Scientist: The target is a DivIVA domain-containing protein from Actinomycetes: MRTAGSGTGCPERPGIVATFAKTGVWRRGYDIDAVDAFFDKAKKLYQEEELSVELEVEKIRTVAFKLVRNGYDTSEVDHALDRLEQACWQRQRAQVVSGVGSQEWLTRAYESASSLYPRLNRPRGERFRAPNKGQGYKRPEVDDLLDRLALYFDGKGDMSAGEVTNSSFTMTRKSNGYDVAVVDVYLDRASSVLQAVE

The starting binder is a nanobody: EVQLVESGGGLVQPGGSLRLSCAASGYTLSSYGMGWYRQAPGKGREFVAAIFGGSLTLYADSVKGRFTISRDNSKNTVYLQMNSLRAEDTAVYYCAARSLGERPSDYWGQGTQVTVSS

Co-folded model of the target and the binder:
């Protein structure tokens, strides 16, 4: 009759709380214990008053999980990691902005600059993953901006933090787009680097 | 394997200039971000300047307008031109390299002493 216990109400903490589908025994997904351990640790660290250094954006971006049969759906986990990264970036940026010009701010800008290069070196259309659900950014428009950024990093052309911050992209369906959260975090990091060199 | 060797340090009077060099071996500079840090006695290591890509530079506020970082890829060398030196610039200066990528490796030189004193 009535379906009781719809457990999908309003999310309490976006990007941290996750329940993931399993792939079944004939498909591979992320190791369940490793994913659960990571998000349990991340949830505890995120709930602290100050963002822990152990939950830095870089550590979320680089975490890897083993592939196993009947593991968690990799697309769902990846999108949860993207939302966690976005939330942590927003808190980390707020702390860093209050210390603009400080030794820590400059060190993080230098470190961020180094991490921007891998995506600039990827082929067009392959720089970011597609969104799990809904729409994404139109790939050629994002790629055009990144091509300009790559030229600027090579000492050619001009680009400012404002141009990156003020960028907007046409939305498109997920099969043709880049994931919004991943692109936004990348561009926020790029903008921060451009602010430091300006 | 990767080695960084600083040179050009020494004793200089306030208002004077020095040019530090950092010669790299075992890799190509264009594949790394390069930086200078310094450490005064009894203090932590502090960021001074960095250069990466073609022409991107970062400077600590305390050295802006006085120090210039540059790179000569044909000589595999990074420079720090230090002008208008002050007593508070006295420190051991370290060259650092950071690989470009998502899993960066950091490499450090042995340091060169800069002393600004009358």
């Amino acid at each position: 009759m009535r379906t009781a216990g719809s457990g999908t109400g309003c999310p309490e903490r976006p990007g941290i709380v996750a329940t993931f589908a399993k792939t079944g025994v004939w498909r591979r997904g992320y190791d369940i214990d490793a994913v659960d351990a990571f998000f349990d640790k991340a949830k505890k660290l995120y709930q602290e008053e100050e963002l822990s250094v152990e939950l830095e954006v870089e550590k979320i971006r680089t975490v890897a999980f083993k592939l196993v049969r009947n593991g968690y759906d990799t697309s769902e986990v990846d999108h949860a990691l993207d939302r966690l990264e976005q939330a942590c970036w927003q808190r980390q940026r707020a702390q860093v902005v209050s210390g603009v010009g400080s030794q820590e701010w400059l060190t993080r800008a230098y470190e961020s600059a180094s991490s921007l290069y891998p995506r600039l070196n990827r082929p067009r259309g392959e720089r970011f993953r597609a969104p799990n659900k809904g729409q994404g950014y139109k790939r050629p428009e994002v790629d055009d901006l990144l091509d300009r950024l790559a030229l600027y990093f090579d000492g050619k052309g001009d680009m400012s933090a404002g141009e990156v911050t003020n960028s907007s992209f046409t939305m498109t369906r997920k099969s043709n787009g880049y994931d919004v959260a991943v692109v936004d975090v990348y561009l926020d990091r790029a903008s921060s680097v451009l602010q430091a060199v300006e | 394997e990767v080695q960084l060797v600083e040179s050009g340090g020494g004793l200089v009077q306030p208002g004077g200039s020095l040019r530090l060099s950092c010669a790299a071996s075992g890799y190509t500079l264009s594949s790394y971000g390069m930086g200078w840090y310094r450490q005064a006695p009894g203090k932590g290591r502090e960021f001074v300047a960095a250069i990466f890509g073609g022409s991107l530079t970062l400077y600590a506020d305390s050295v802006k307008g006085r120090f210039t970082i540059s790179r000569d890829n044909s000589k595999n060398t990074v420079y720090l031109q230090m002008n208008s030196l002050r007593a508070e610039d006295t420190a051991v200066y370290y060259c650092a390299a950071r690989s470009l990528g998502e899993r960066p490796s950091d490499y450090w030189g042995q340091g060169t002493q800069v002393t600004v004193s009358s």

Where do they meet?

Colleague: All structures and outcomes here are computed predictions, not measurements. Numbering runs sequentially along each chain, without an antibody scheme. The site centers on a helical stretch of the target, where Y110 meets binder residues from all three CDRs and framework F47. CDR2 also reaches the target's Y152, F153 and V197, while CDR3 extends to its P118 and R122.

Scientist: In CDR1, the backbone of G33 hydrogen-bonds to target Y110. Does G33→I improve the fit?

Colleague: Yes, predicted binding improves. I33 keeps that bond and packs against target Y110, A113 and S114, probably filling space that glycine leaves empty. This becomes the best design so far.

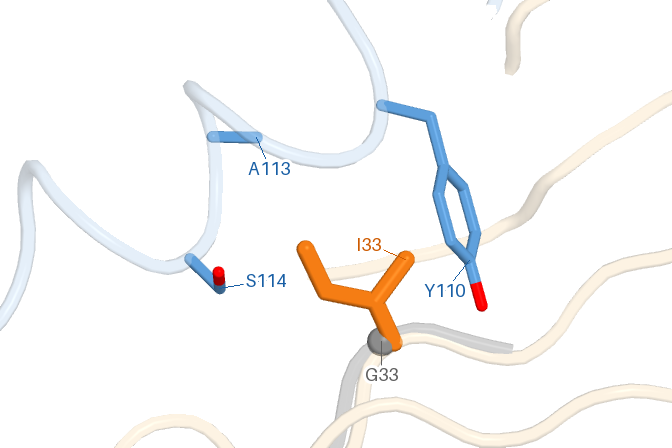
G33→I beside target Y110, A113 and S114, with the old residue gray, the new side chain orange and target residues blue. Here and below, any dashes link polar atoms that lie close in one sampled model; only those that persist from model to model count as bonds in the text.

Scientist: In CDR2, F52 contacts target A113, F153 and V197, and L56 contacts target Y152 and F153. Should I expect F52→G + L56→T to boost binding?

Colleague: No, expect a steep decline. No reliable complex emerges. Stripping two large side chains from a hydrophobic patch is a plausible cause, though their effects can't be separated.

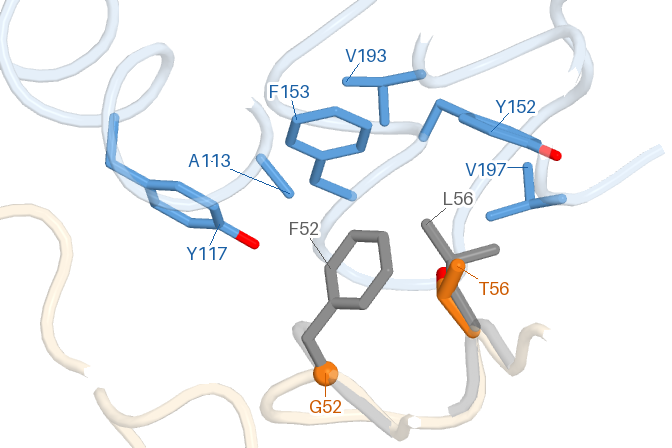
F52→G + L56→T near target A113, Y152, F153 and V197.

Scientist: Binder G54 shares a backbone hydrogen bond with target F153. In CDR3, R98 contacts target Y110, E111 and S114, and E102 forms a salt bridge with target R122. True or false: G54→D + R98→S + E102→A would favor binding.

Colleague: False; it is predicted to disfavor binding strongly, and the binder's placement becomes uncertain. Losing two charged contacts could be responsible, as could replacing a flexible glycine.

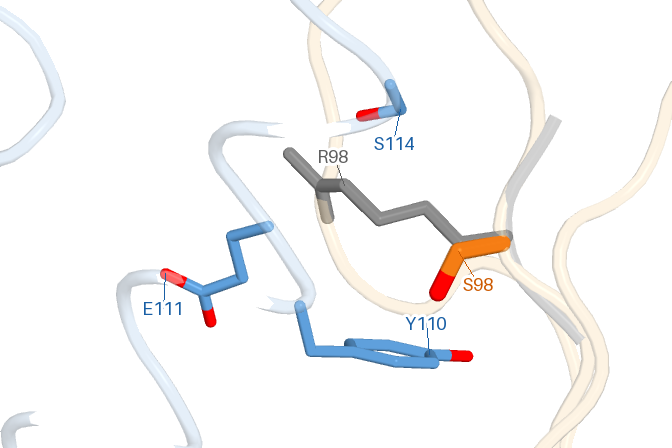
R98→S beside target Y110, E111 and S114.

Scientist: In CDR2, A50 rests against target Y110, and T57 grazes target V197. What does A50→Y + T57→L do to binding?

Colleague: It greatly impairs modeled binding, leaving no dependable arrangement. Tyrosine may be too large for the space beside Y110, but leucine could contribute too.

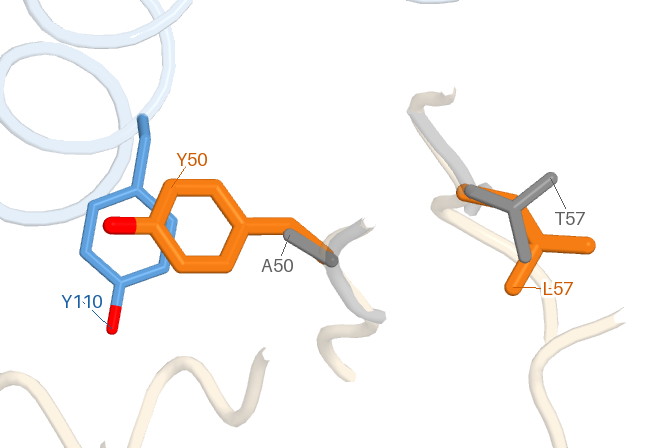
A50→Y + T57→L with target Y110.

Scientist: Rate F52→L for affinity. The binder's ring there touches target A113, F153 and V197.

Colleague: Negative, the prediction says. Of those contacts, L52 keeps only A113, so the smaller side chain seems to cover less of the patch in this design.

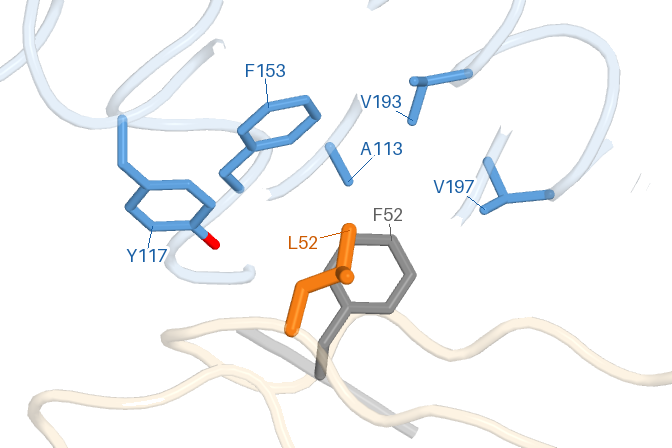
F52→L among target A113, Y117, F153 and V197.

Scientist: Binder E102 lies against target P118 and pairs with target R122. Does E102→Y improve complementarity?

Colleague: No, predicted binding worsens sharply, with no trustworthy pose. Tyrosine cannot supply the negative charge, which suggests the salt bridge matters, although the added bulk might also hurt.

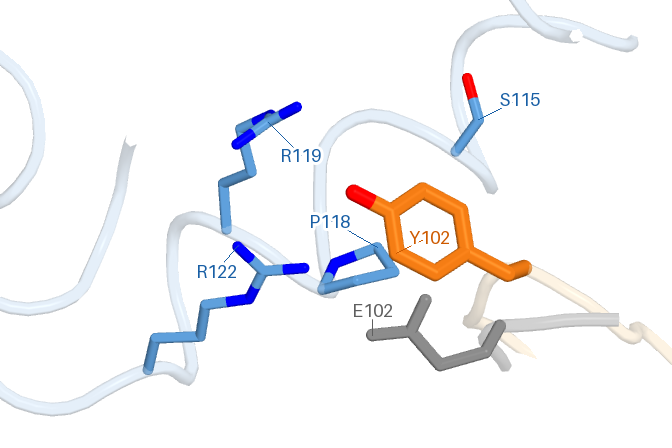
E102→Y near target S115, P118, R119 and R122.

Scientist: Binder F52 and L56 both touch target F153, while L58 covers target Y110, A196 and V197. Should I expect a boost from F52→Y + L56→S + L58→E?

Colleague: No, expect a large decline, and the new contacts can't be assigned. All three edits add polarity against a mostly hydrophobic surface, and burying glutamate could be particularly costly.

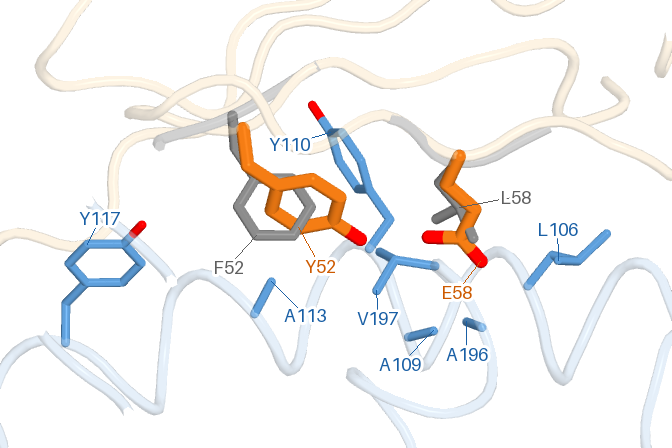
F52→Y + L58→E with target Y110, A113, A196 and V197.

Scientist: Binder I33 sits against target Y110, A113 and S114, while T57 and S99 only brush target V197 and S114, respectively. True or false: I33→W + T57→W + S99→Q would favor binding.

Colleague: False; computed binding is far poorer, without a convincing complex. Tryptophan may overfill the space that suits isoleucine, though any of the edits could matter. The best design so far still carries only G33→I.

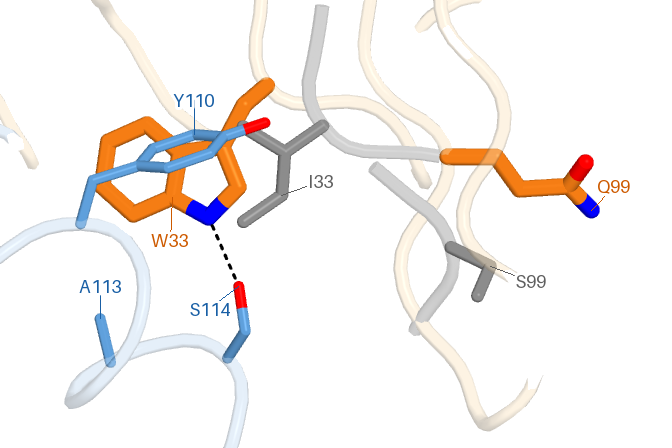
I33→W + S99→Q beside target Y110, A113 and S114.

Scientist: Binder S31 has no steady partner, A50 touches target Y110, and L100 in CDR3 touches target S114 and Y117. Explain what S31→D + A50→P + L100→T does.

Colleague: It enhances predicted binding, and all three edits carry forward. D31 still lacks a steady contact, P50 stays against Y110, and T100 keeps Y117 while its backbone hydrogen-bonds to target N121. Nearby, binder I33 loses its bond to Y110, and binder F52 trades target F153 for Y110. The N121 bond may help, but this variant can't assign credit.

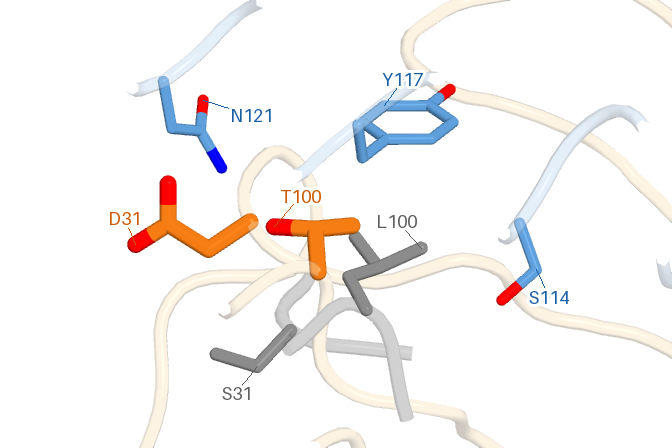
L100→T + S31→D with target S114, Y117 and N121.

Scientist: Binder L56 now lies against target Y152, F153 and V197. Is L56→Q positive, negative or null for affinity?

Colleague: Positive, by prediction, so it joins the best design so far. Q56 retains all three contacts and hydrogen-bonds to the backbone of Y152. Binder T57 gains a backbone bond with target E198, though binder G53 loses one to target Y117. Glutamine seems long enough to preserve the packing while adding a polar tip.

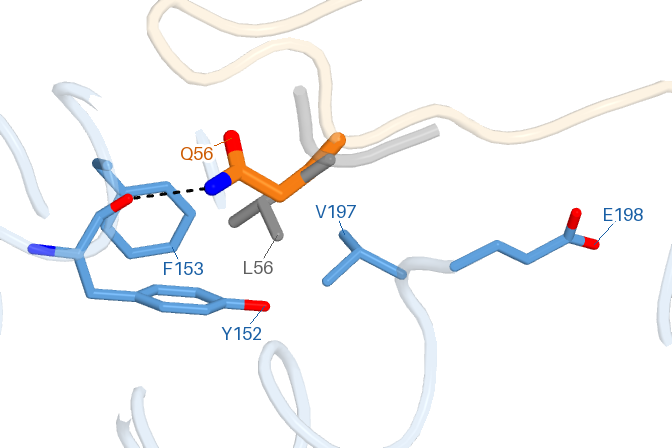
L56→Q beside target Y152, F153, V197 and E198.

Scientist: Binder T100 touches target Y117 and bonds to target N121. Does T100→L improve the interface?

Colleague: No, modeled binding becomes much worse. Leucine keeps Y117 but loses the N121 bond. Backbone bonds from binder T57 to target E198 and binder D61 to target G101 also disappear. This isolates threonine's value in the present design. Since the N121 bond uses the binder's backbone, threonine probably helps by shaping the loop.

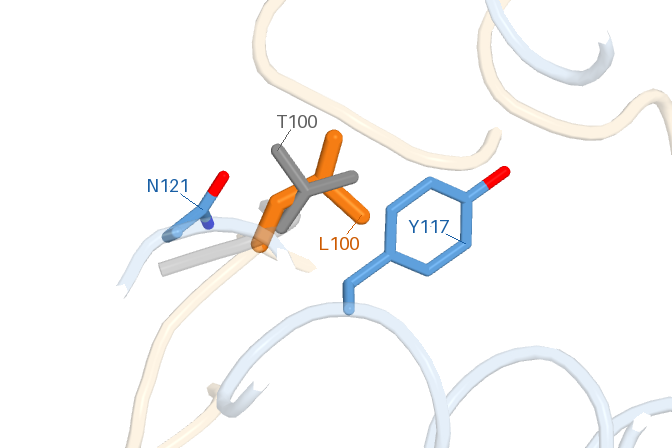
T100→L beside target Y117 and N121.

Scientist: In CDR2, Y59 lightly touches target G101, L106 and E198, and the binder's own G101, in CDR3, skims target P118. Should I expect Y59→R + G101→Y to boost binding?

Colleague: No, expect a severe drop, with no well-defined pose. Such light contacts don't explain it, though CDR3 might need glycine's flexibility.

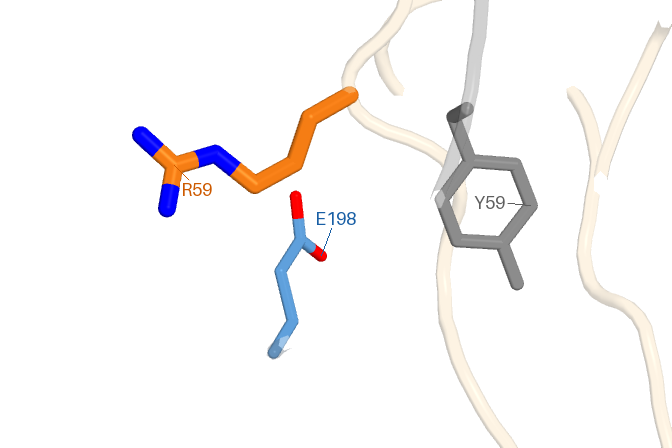
Y59→R near target E198.

Scientist: Binder G53 grazes target Y117 and F153. Binder R98 packs against target Y110, forms a salt bridge with E111 and hydrogen-bonds to S114. True or false: G53→L + R98→T would favor binding.

Colleague: False; it is expected to disfavor binding. L53 gains packing against Y117, but T98 offers only a hydrogen bond to Y110. Binder D61 also swaps target G101 for a salt bridge with target R93. Losing arginine's reach and charge may outweigh the gains, although neither edit is isolated.

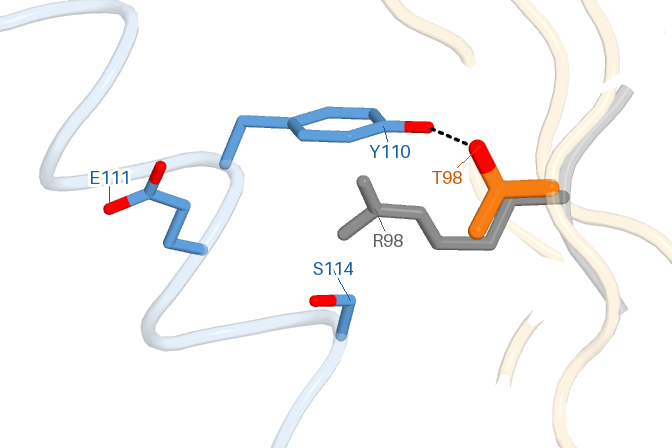
R98→T beside target Y110, E111 and S114.

Scientist: Binder Q56 bonds to the backbone of target Y152 and packs against Y152, F153 and V197. What does Q56→A do?

Colleague: It impairs predicted binding. A56 still touches Y152 and V197 but loses F153 and the hydrogen bond, even as binder F52 picks up F153. That supports a role for both glutamine's length and its amide.

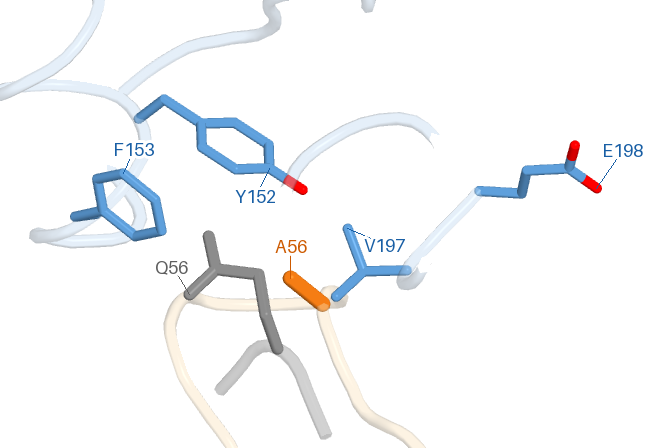
Q56→A beside target Y152, F153, V197 and E198.

Scientist: Binder F52 contacts target Y110, A113 and V197, and binder L58 nestles among target W105, L106, A109, A196 and V197. In CDR3, D106 has no steady partner. Rate F52→E + L58→Y + D106→E for affinity.

Colleague: Strongly negative in the prediction, with no credible binding arrangement. A charge at position 52 and a bigger ring at 58 could each disrupt the hydrophobic packing.

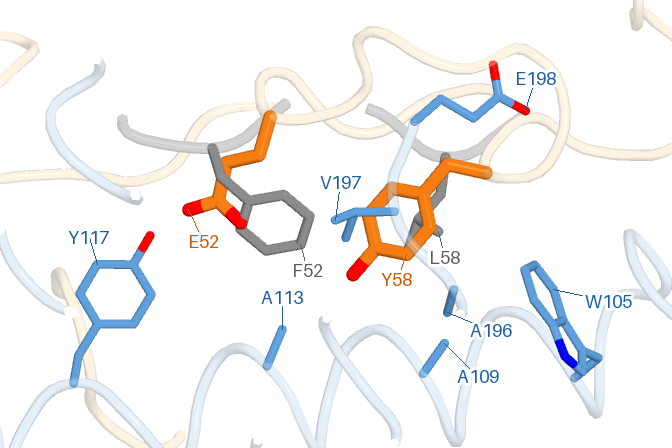
L58→Y + F52→E with target W105, A109, A113, A196 and V197.

Scientist: Binder F52 still meets target Y110, A113 and V197, and G53 only brushes target Y117 and F153. Does F52→L + G53→K improve complementarity?

Colleague: Yes, predicted binding improves, and both edits stay. L52 packs against target A113 and F153. K53 lies along target Y117, hydrogen-bonds to it through its backbone and forms a salt bridge with target D154. Since F52→L alone is unfavorable in an earlier design, lysine may drive the gain, but the surroundings have changed and the two edits may cooperate.

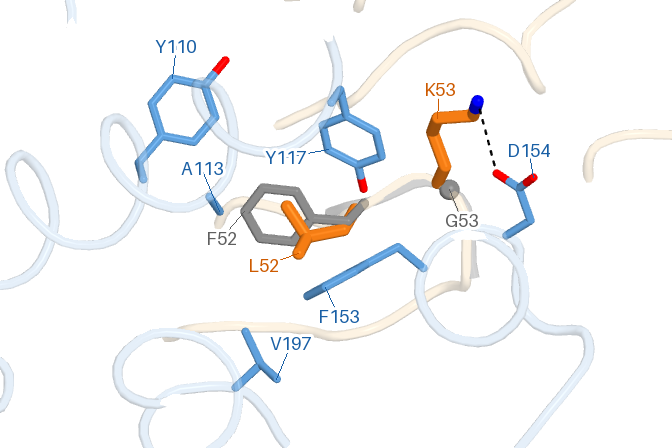
F52→L + G53→K with target A113, Y117, F153 and D154.

Scientist: Which design comes out best overall?

Colleague: That one, with S31→D + G33→I + A50→P + F52→L + G53→K + L56→Q + L100→T. It is predicted to bind far better than the start, with a confidently modeled interface.

Its sequence is: EVQLVESGGGLVQPGGSLRLSCAASGYTLSDYIMGWYRQAPGKGREFVAPILKGSQTLYADSVKGRFTISRDNSKNTVYLQMNSLRAEDTAVYYCAARSTGERPSDYWGQGTQVTVSS

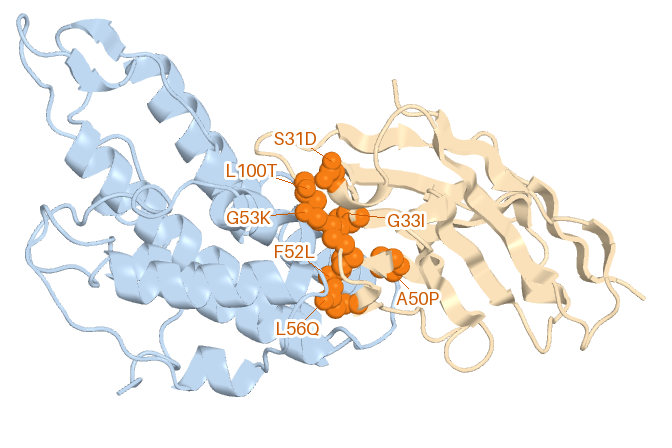
The final complex, with the target pale blue, the binder pale orange and side chains that differ from the start as orange spheres.

Scientist: So what does this target want from a binder?

Colleague: The predictions favor a hydrophobic center of well-fitting side chains. Binder I33, F47 and P50 surround target Y110, while binder L52 and L58 cover target A113, F153, A196 and V197. Around that center, they favor polar residues with specific partners: binder Q56 with the target's Y152 backbone, and binder T100 with target N121. Charges are matched too, with binder K53, R98 and E102 facing target D154, E111 and R122, respectively, and framework K64 facing target E198.

Single edits argue against alanine at binder position 56, leucine at 100 and tyrosine at 102, and leucine at 52 succeeds only in the later design alongside K53. Combined edits suggest, less firmly, avoiding large aromatics at 33 and 50, acidic side chains at 52 and 58, and short replacements for R98.